Q: What is the target, and what is its binding site like?

A: It is an antibiotic biosynthesis monooxygenase from Alphaproteobacteria. The site spans helices and adjoining loops, mixing hydrophobic and acidic side chains with accessible backbone.

Q: Here is the target sequence: MCRQWRGWTDPQSAEEYERIVRTEVIPEIEALSLPGFRHIDLMRRDRGDEVEFQTLMWFDSLDAIIAFTGDDYAVSHVPPAAQAVLKRYDARAVHYEVIDRRGQGR

And here is the starting design, an 84-residue minibinder: SEEEEREIDKFVAKHGAFALFYVYVFLRHGELSPEERERIRKYIEEAQEANRRGDREAYRRIMRELIRKLPKVARYLYELRRKQ

This is the structural model for those sequences.
């Protein structure tokens, strides 16, 4: 399963947001040692007047997602340091069941 | 107080492993004695082990005990809940 979340910054805050997420948030999520959490992709898209960030978190099951974020599993939990630099963000994450995955062998 | 304990129980149940995430943040940035830091680290290690084996009941029990035994952690998490 995939948990998708997005946040937006002004261009001048984008690097600080990346620093916070790369050096504090993601390492602390990894330290939770959750079974069924596989990996996280951190992505950015420059849109001129703002920068869009996206995380894709990959889990084995819905139970693994519930273990991560609680019973109302779509609610986003945004750390205060990240909130301080975000212009806006998804209040609720979006969840996808992975029904097919095809690698190209690279 | 019993009201505070009920709020902590709700926080742990509602946030899943994010309760532990916020304990990491507090350990990094909070004003703690060396003894308090070591006690928190021991609870974190127990919670991580419960997570590795998928024991959600043990995880919740460890987190409740951490919050109950360490008032500074309890106050930090309570303040986070009020802001959300």
């Amino acid at each position: 399963m995939c948990r998708q979340w997005r946040g937006w910054t002004d261009p001048q805050s984008a690097e600080e947001y990346e620093r916070i997420v790369r050096t504090e948030v993601i390492p602390e999520i990894e330290a939770l040692s959750l079974p069924g959490f596989r990996h996280i992709d951190l992505m950015r898209r420059d849109r001129g007047d703002e920068v869009e960030f996206q995380t894709l978190m990959w889990f084995d099951s819905l139970d693994a997602i519930i273990a991560f974020t609680g019973d109302d599993y779509a609610v986003s939990h945004v750390p205060p340091a990240a909130q301080a630099v975000l212009k806006r963000y998804d209040a609720r994450a979006v969840h996808y069941e992975v029904i097919d995955r095809r690698g190209q062998g690279r | 107080s019993e009201e505070e304990e009920r709020e902590i129980d709700k926080f742990v149940a509602k946030h899943g492993a994010f309760a532990l995430f916020y304990v990491y943040v507090f350990l990094r940035h909070g004003e703690l004695s060396p003894e308090e830091r070591e006690r928190i680290r021991k609870y974190i290690e127990e919670a991580q082990e419960a997570n590795r084996r998928g024991d959600r009941e043990a995880y919740r029990r460890i987190m409740r005990e951490l919050i109950r035994k360490l008032p500074k952690v309890a106050r930090y998490l309570y303040e986070l809940r009020r802001k959300q």

How is each variant judged?

A: All structures, and all verdicts on whether binding rises, falls or holds, are computed rather than measured. Each variant makes one replacement in the reference, the best binder so far, and is compared with it.

Q: Is the F18L variant a weaker or stronger partner for the target?

A: Stronger, the prediction says, so it becomes the reference. In binder helix 2, leucine keeps phenylalanine's backbone hydrogen bond to target F68 and its packing against F68 and H77, and adds contact with T69. The smaller, branched side chain may fit this surface better.

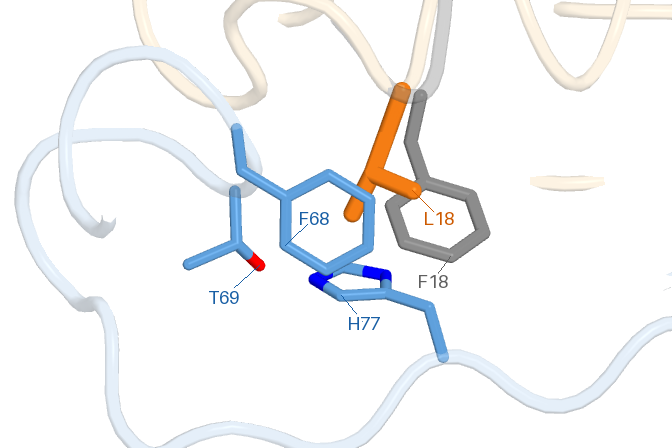
F18L beside target F68, T69 and H77, with the old side chain gray, the new one orange and target residues blue. The close-ups each come from a single predicted structure, whose polar contacts are dashed; a bond that most other predictions lack is treated as absent in the text.

Q: What consequence does Y76L have for binding?

A: Predicted binding becomes weaker. The tyrosine in binder helix 5 only grazes target P80, and leucine makes no lasting contact. Binder Y24 also loses its packing against target L32, so the ring at 76 may support the interface indirectly.

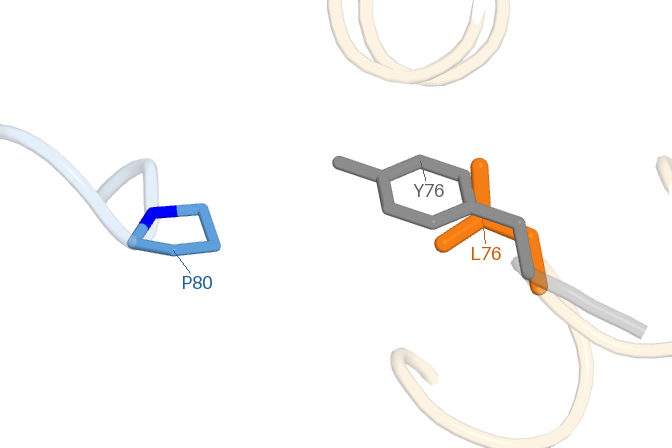
Y76L beside target P80.

Q: Does A17L give better affinity than the reference has?

A: No, far poorer predicted affinity. Alanine in binder helix 2 nestles against target L32, L34 and F68, while its backbone hydrogen-bonds to that of A67 and F68. With leucine, the binder cannot be placed reliably, probably because so close an approach leaves no room for it.

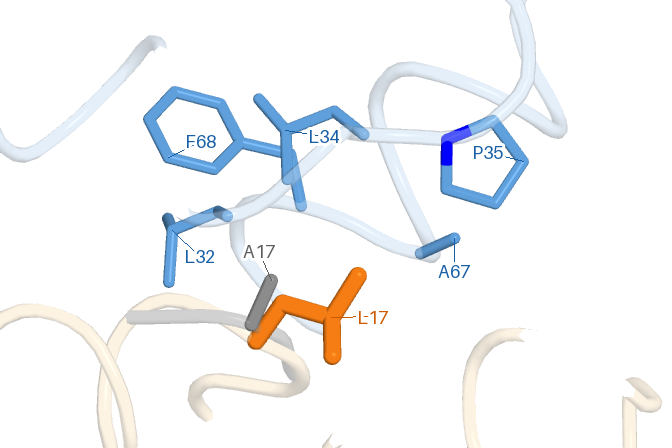
A17L among target L32, L34, P35, A67 and F68.

Q: How would you classify the effect of N51W on binding: increased, decreased or unchanged?

A: Greatly decreased, as modelled. Asparagine in binder helix 3 hydrogen-bonds to the backbone of target L32 and rests against L34. Tryptophan yields no dependable binding arrangement, suggesting that its bulky ring cannot stand in for the small amide.

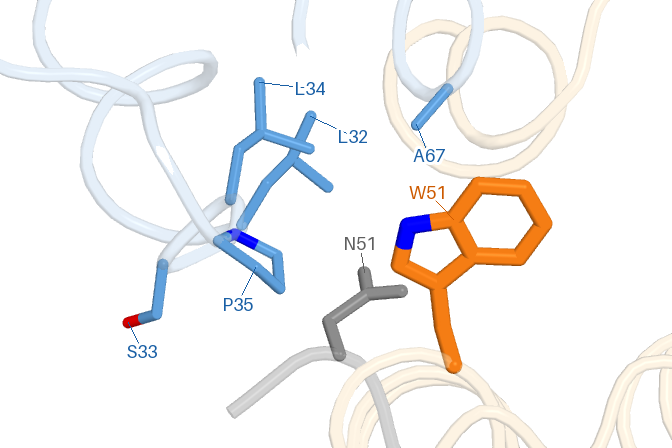
N51W near target L32, S33, L34, P35 and A67.

Q: Does Q48I raise binding?

A: It doesn't; it sharply lowers predicted binding. Glutamine in binder helix 3 hydrogen-bonds to the backbone of target A31. Isoleucine's side chain cannot make that bond, which may be why the binder's placement becomes uncertain.

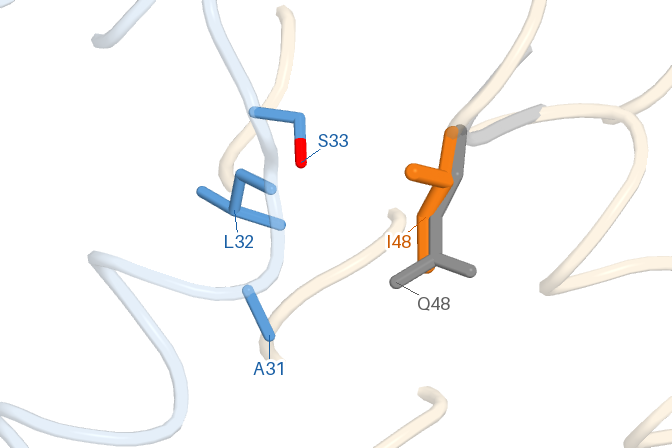
Q48I beside target A31, L32 and S33.

Q: Is the Y24I variant a weaker or stronger partner?

A: Stronger, by prediction, and it is carried forward. Tyrosine in binder helix 2 lies against target E28, A31 and L32 and hydrogen-bonds to A31's backbone. Isoleucine retains only the packing with E28 and A31, and binder R28 loses a salt bridge to target E24. These losses don't explain the gain.

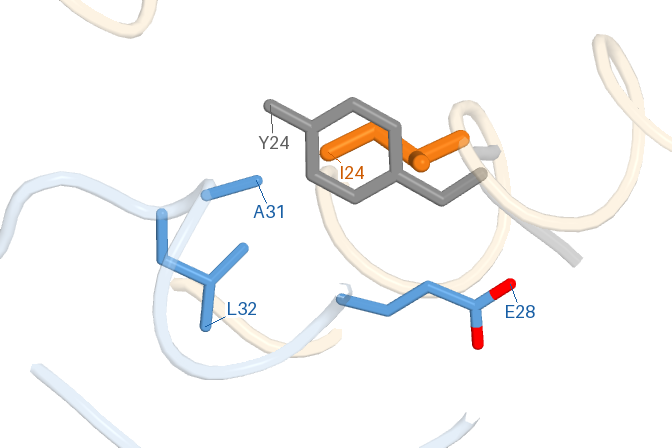
Y24I beside target E28, A31 and L32.

Q: What does L80V do to binding?

A: Essentially nothing; computed binding is about the same, and the reference keeps leucine. In binder helix 5, leucine touches target P80, whereas the shorter valine has no stable contact. That contact seems to contribute little.

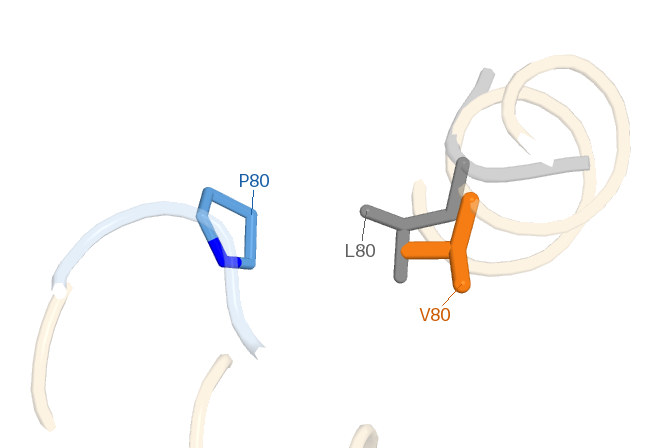
L80V beside target P80.

Q: Does A13R give better affinity than the reference has?

A: Yes, better predicted affinity, making this the new reference. Alanine in binder helix 1 has no persistent target contact, and arginine just brushes target G70 and D71. Attraction to the acidic D71 is plausible, but such faint contact leaves the cause uncertain.

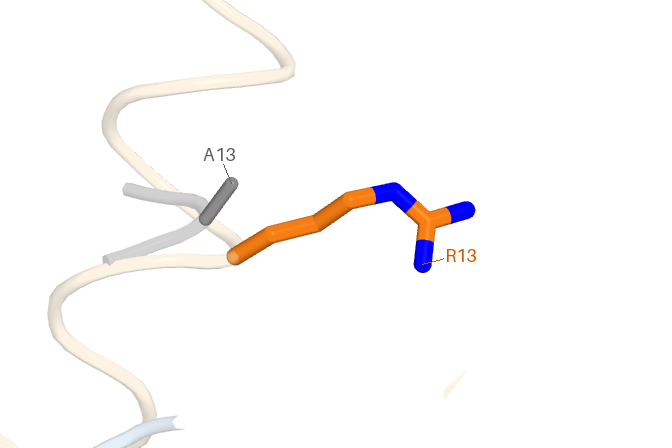
A13R, with no target residue near enough to be drawn.

Q: Is binding increased, decreased or unchanged with Q48W?

A: Decreased, and by a wide margin in the prediction. Where glutamine bonds to the backbone of target A31, tryptophan leaves no trustworthy picture of the complex. Its rigid ring probably cannot reproduce the amide's geometry.

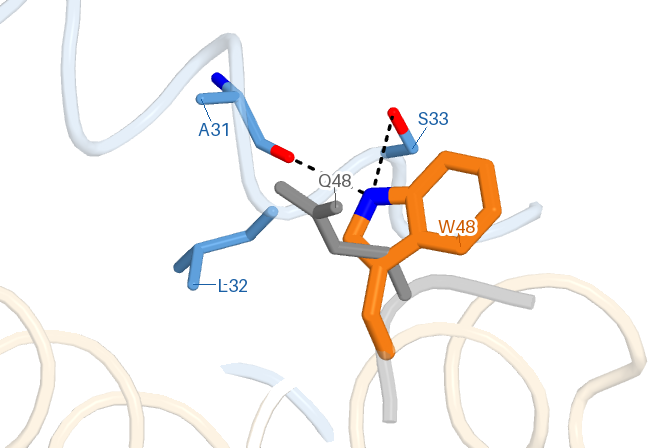
Q48W beside target A31, L32 and S33.

Q: Say whether G16Y raises binding.

A: It doesn't; modelled binding falls steeply. This binder loop glycine skims target I66 through G70, while tyrosine packs against A67. Binder A17 loses its backbone bond to target F68, and binder A17 and N51 both lose contact with target L34. New hydrogen bonds from binder H15 and H29 to target T69 and E24, respectively, don't compensate, nor does binder N51 meeting target S33. A large side chain here likely shifts the binder out of its close fit.

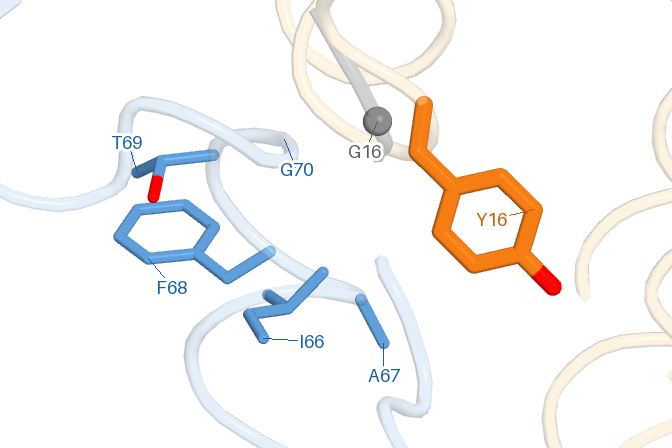
G16Y alongside target I66, A67, F68, T69 and G70.

Q: Does Q48R make the binder a weaker or stronger partner?

A: Weaker, as computed. Arginine preserves the hydrogen bond to the backbone of target A31 and adds packing there. However, binder A17 and N51 lose contact with target L34, and binder R52 loses its backbone bond to target S33. The bond to A31 seems insufficient if a longer side chain disturbs its neighbors.

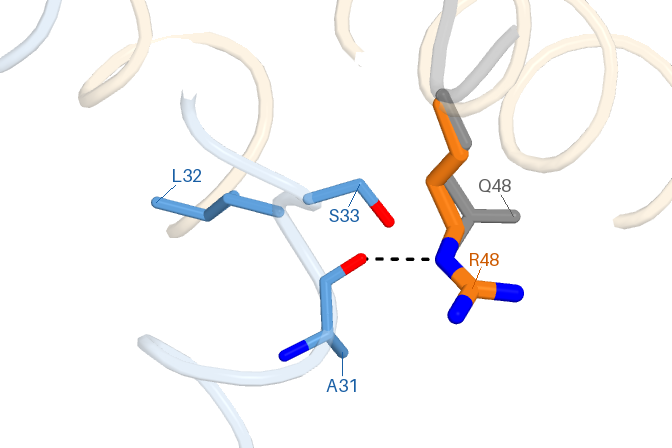
Q48R beside target A31, L32 and S33.

Q: What consequence does L80R have?

A: Binding is expected to weaken. Arginine, like leucine, rests on target P80, but binder Y22 loses contact with target P79, and binder N51 with target L34. Since valine is tolerated, the trouble may be arginine's length or charge beside these nonpolar prolines.

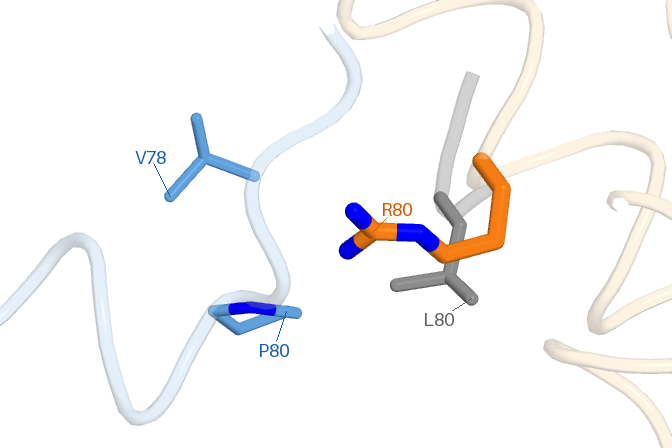
L80R near target V78 and P80.

Q: Does N51M improve on the reference's affinity?

A: No, predicted affinity is poorer. Methionine lies against target L34 and P35 but gives up asparagine's bond to the L32 backbone. Binder A17 and Y22 also lose packing with target L34 and P79, respectively, and binder R52 loses its backbone bond to target S33. Hydrophobic contact seems a poor substitute for the polar anchor.

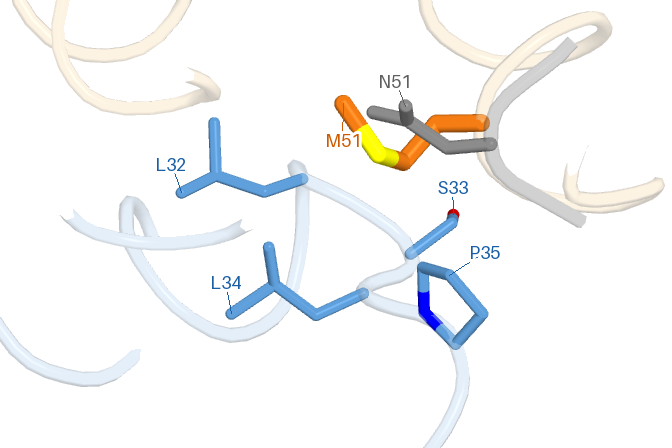
N51M beside target L32, S33, L34 and P35.

Q: How would you classify the effect of R81F on binding?

A: Increased, according to the prediction, so the reference takes it on. Arginine in binder helix 5 has no lasting target contact, whereas phenylalanine packs against target H77, as binder Q84 now does too. Binder N51 trades target L34 for S33 and P35, binder A17 loses target L34, and binder R52 loses its backbone bond to target S33. An aromatic ring against histidine plausibly supplies the gain. The same losses occur in lower-ranked variants, so they cannot alone decide an outcome.

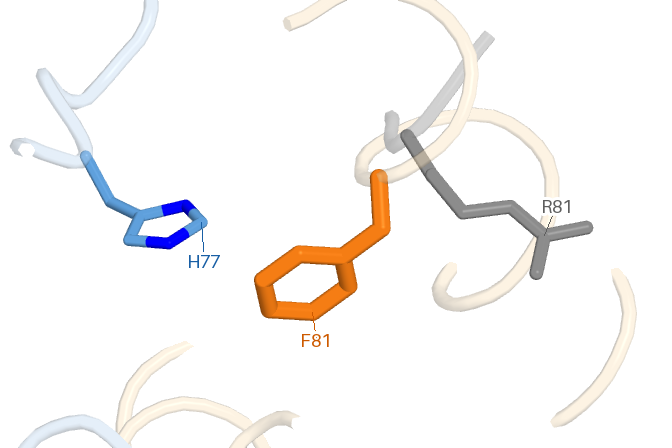
R81F beside target H77.

Q: With F81 now next door, does L80V raise binding?

A: It doesn't; predicted binding is about flat, and leucine stays. Valine again gives up the contact with target P80 at no evident cost.

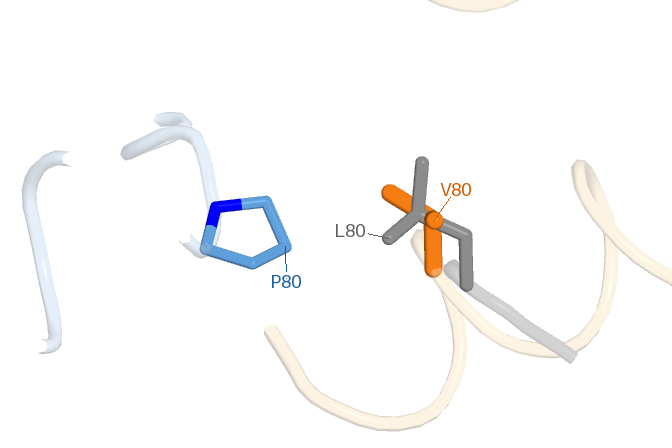
L80V shown with target P80.

Q: Is the N51G variant a weaker or stronger partner?

A: Much weaker, as modelled. Asparagine bonds to the backbone of target L32 and sits against S33 and P35, while glycine merely grazes the latter pair. Binder I24 gains contact with target E28, which doesn't make up for it. With larger and smaller residues both faring worse, asparagine's hydrogen bond and fit probably matter, and glycine may also loosen the helix.

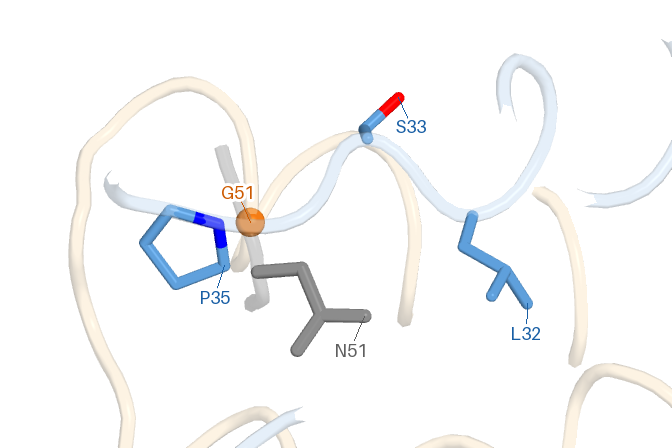
N51G beside target L32, S33 and P35.

Q: Which design is best overall?

A: The one carrying F18L, Y24I, A13R and R81F. Its predicted binding is far better than the start's, and its interface is modelled with confidence. Its sequence is: SEEEEREIDKFVRKHGALALFYVIVFLRHGELSPEERERIRKYIEEAQEANRRGDREAYRRIMRELIRKLPKVARYLYELFRKQ

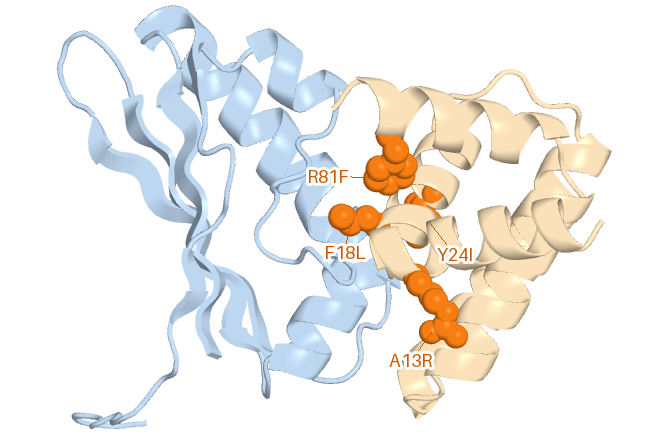
The whole final complex, with the target pale blue, the binder pale orange and side chains that differ from the start as orange spheres.

Q: What does this target want from a binder?

A: The predictions favor a close approach to the target's backbone. That means small residues at binder G16 and A17, letting the backbone at 17 and 18 bond to the target around A67 and F68. It also means amides at binder Q48 and N51, which bond to the backbone of target A31 and L32.

Around these anchors, they favor hydrophobic packing: leucine at binder 18 against target F68, T69 and H77, isoleucine at 24 against target A31, and phenylalanine at 81 against target H77. Binder L20, F21 and Y22 add packing, and binder R28 forms a salt bridge with target E28, though no variant tests them. At the binder's margins, arginine is preferred to alanine at 13 and tyrosine to leucine at 76, while 80 accepts leucine or valine.

The predictions argue against bulk at binder 16 or 17, arginine at 80, and exchanging the amides at 48 and 51, even for side chains that offer extra packing.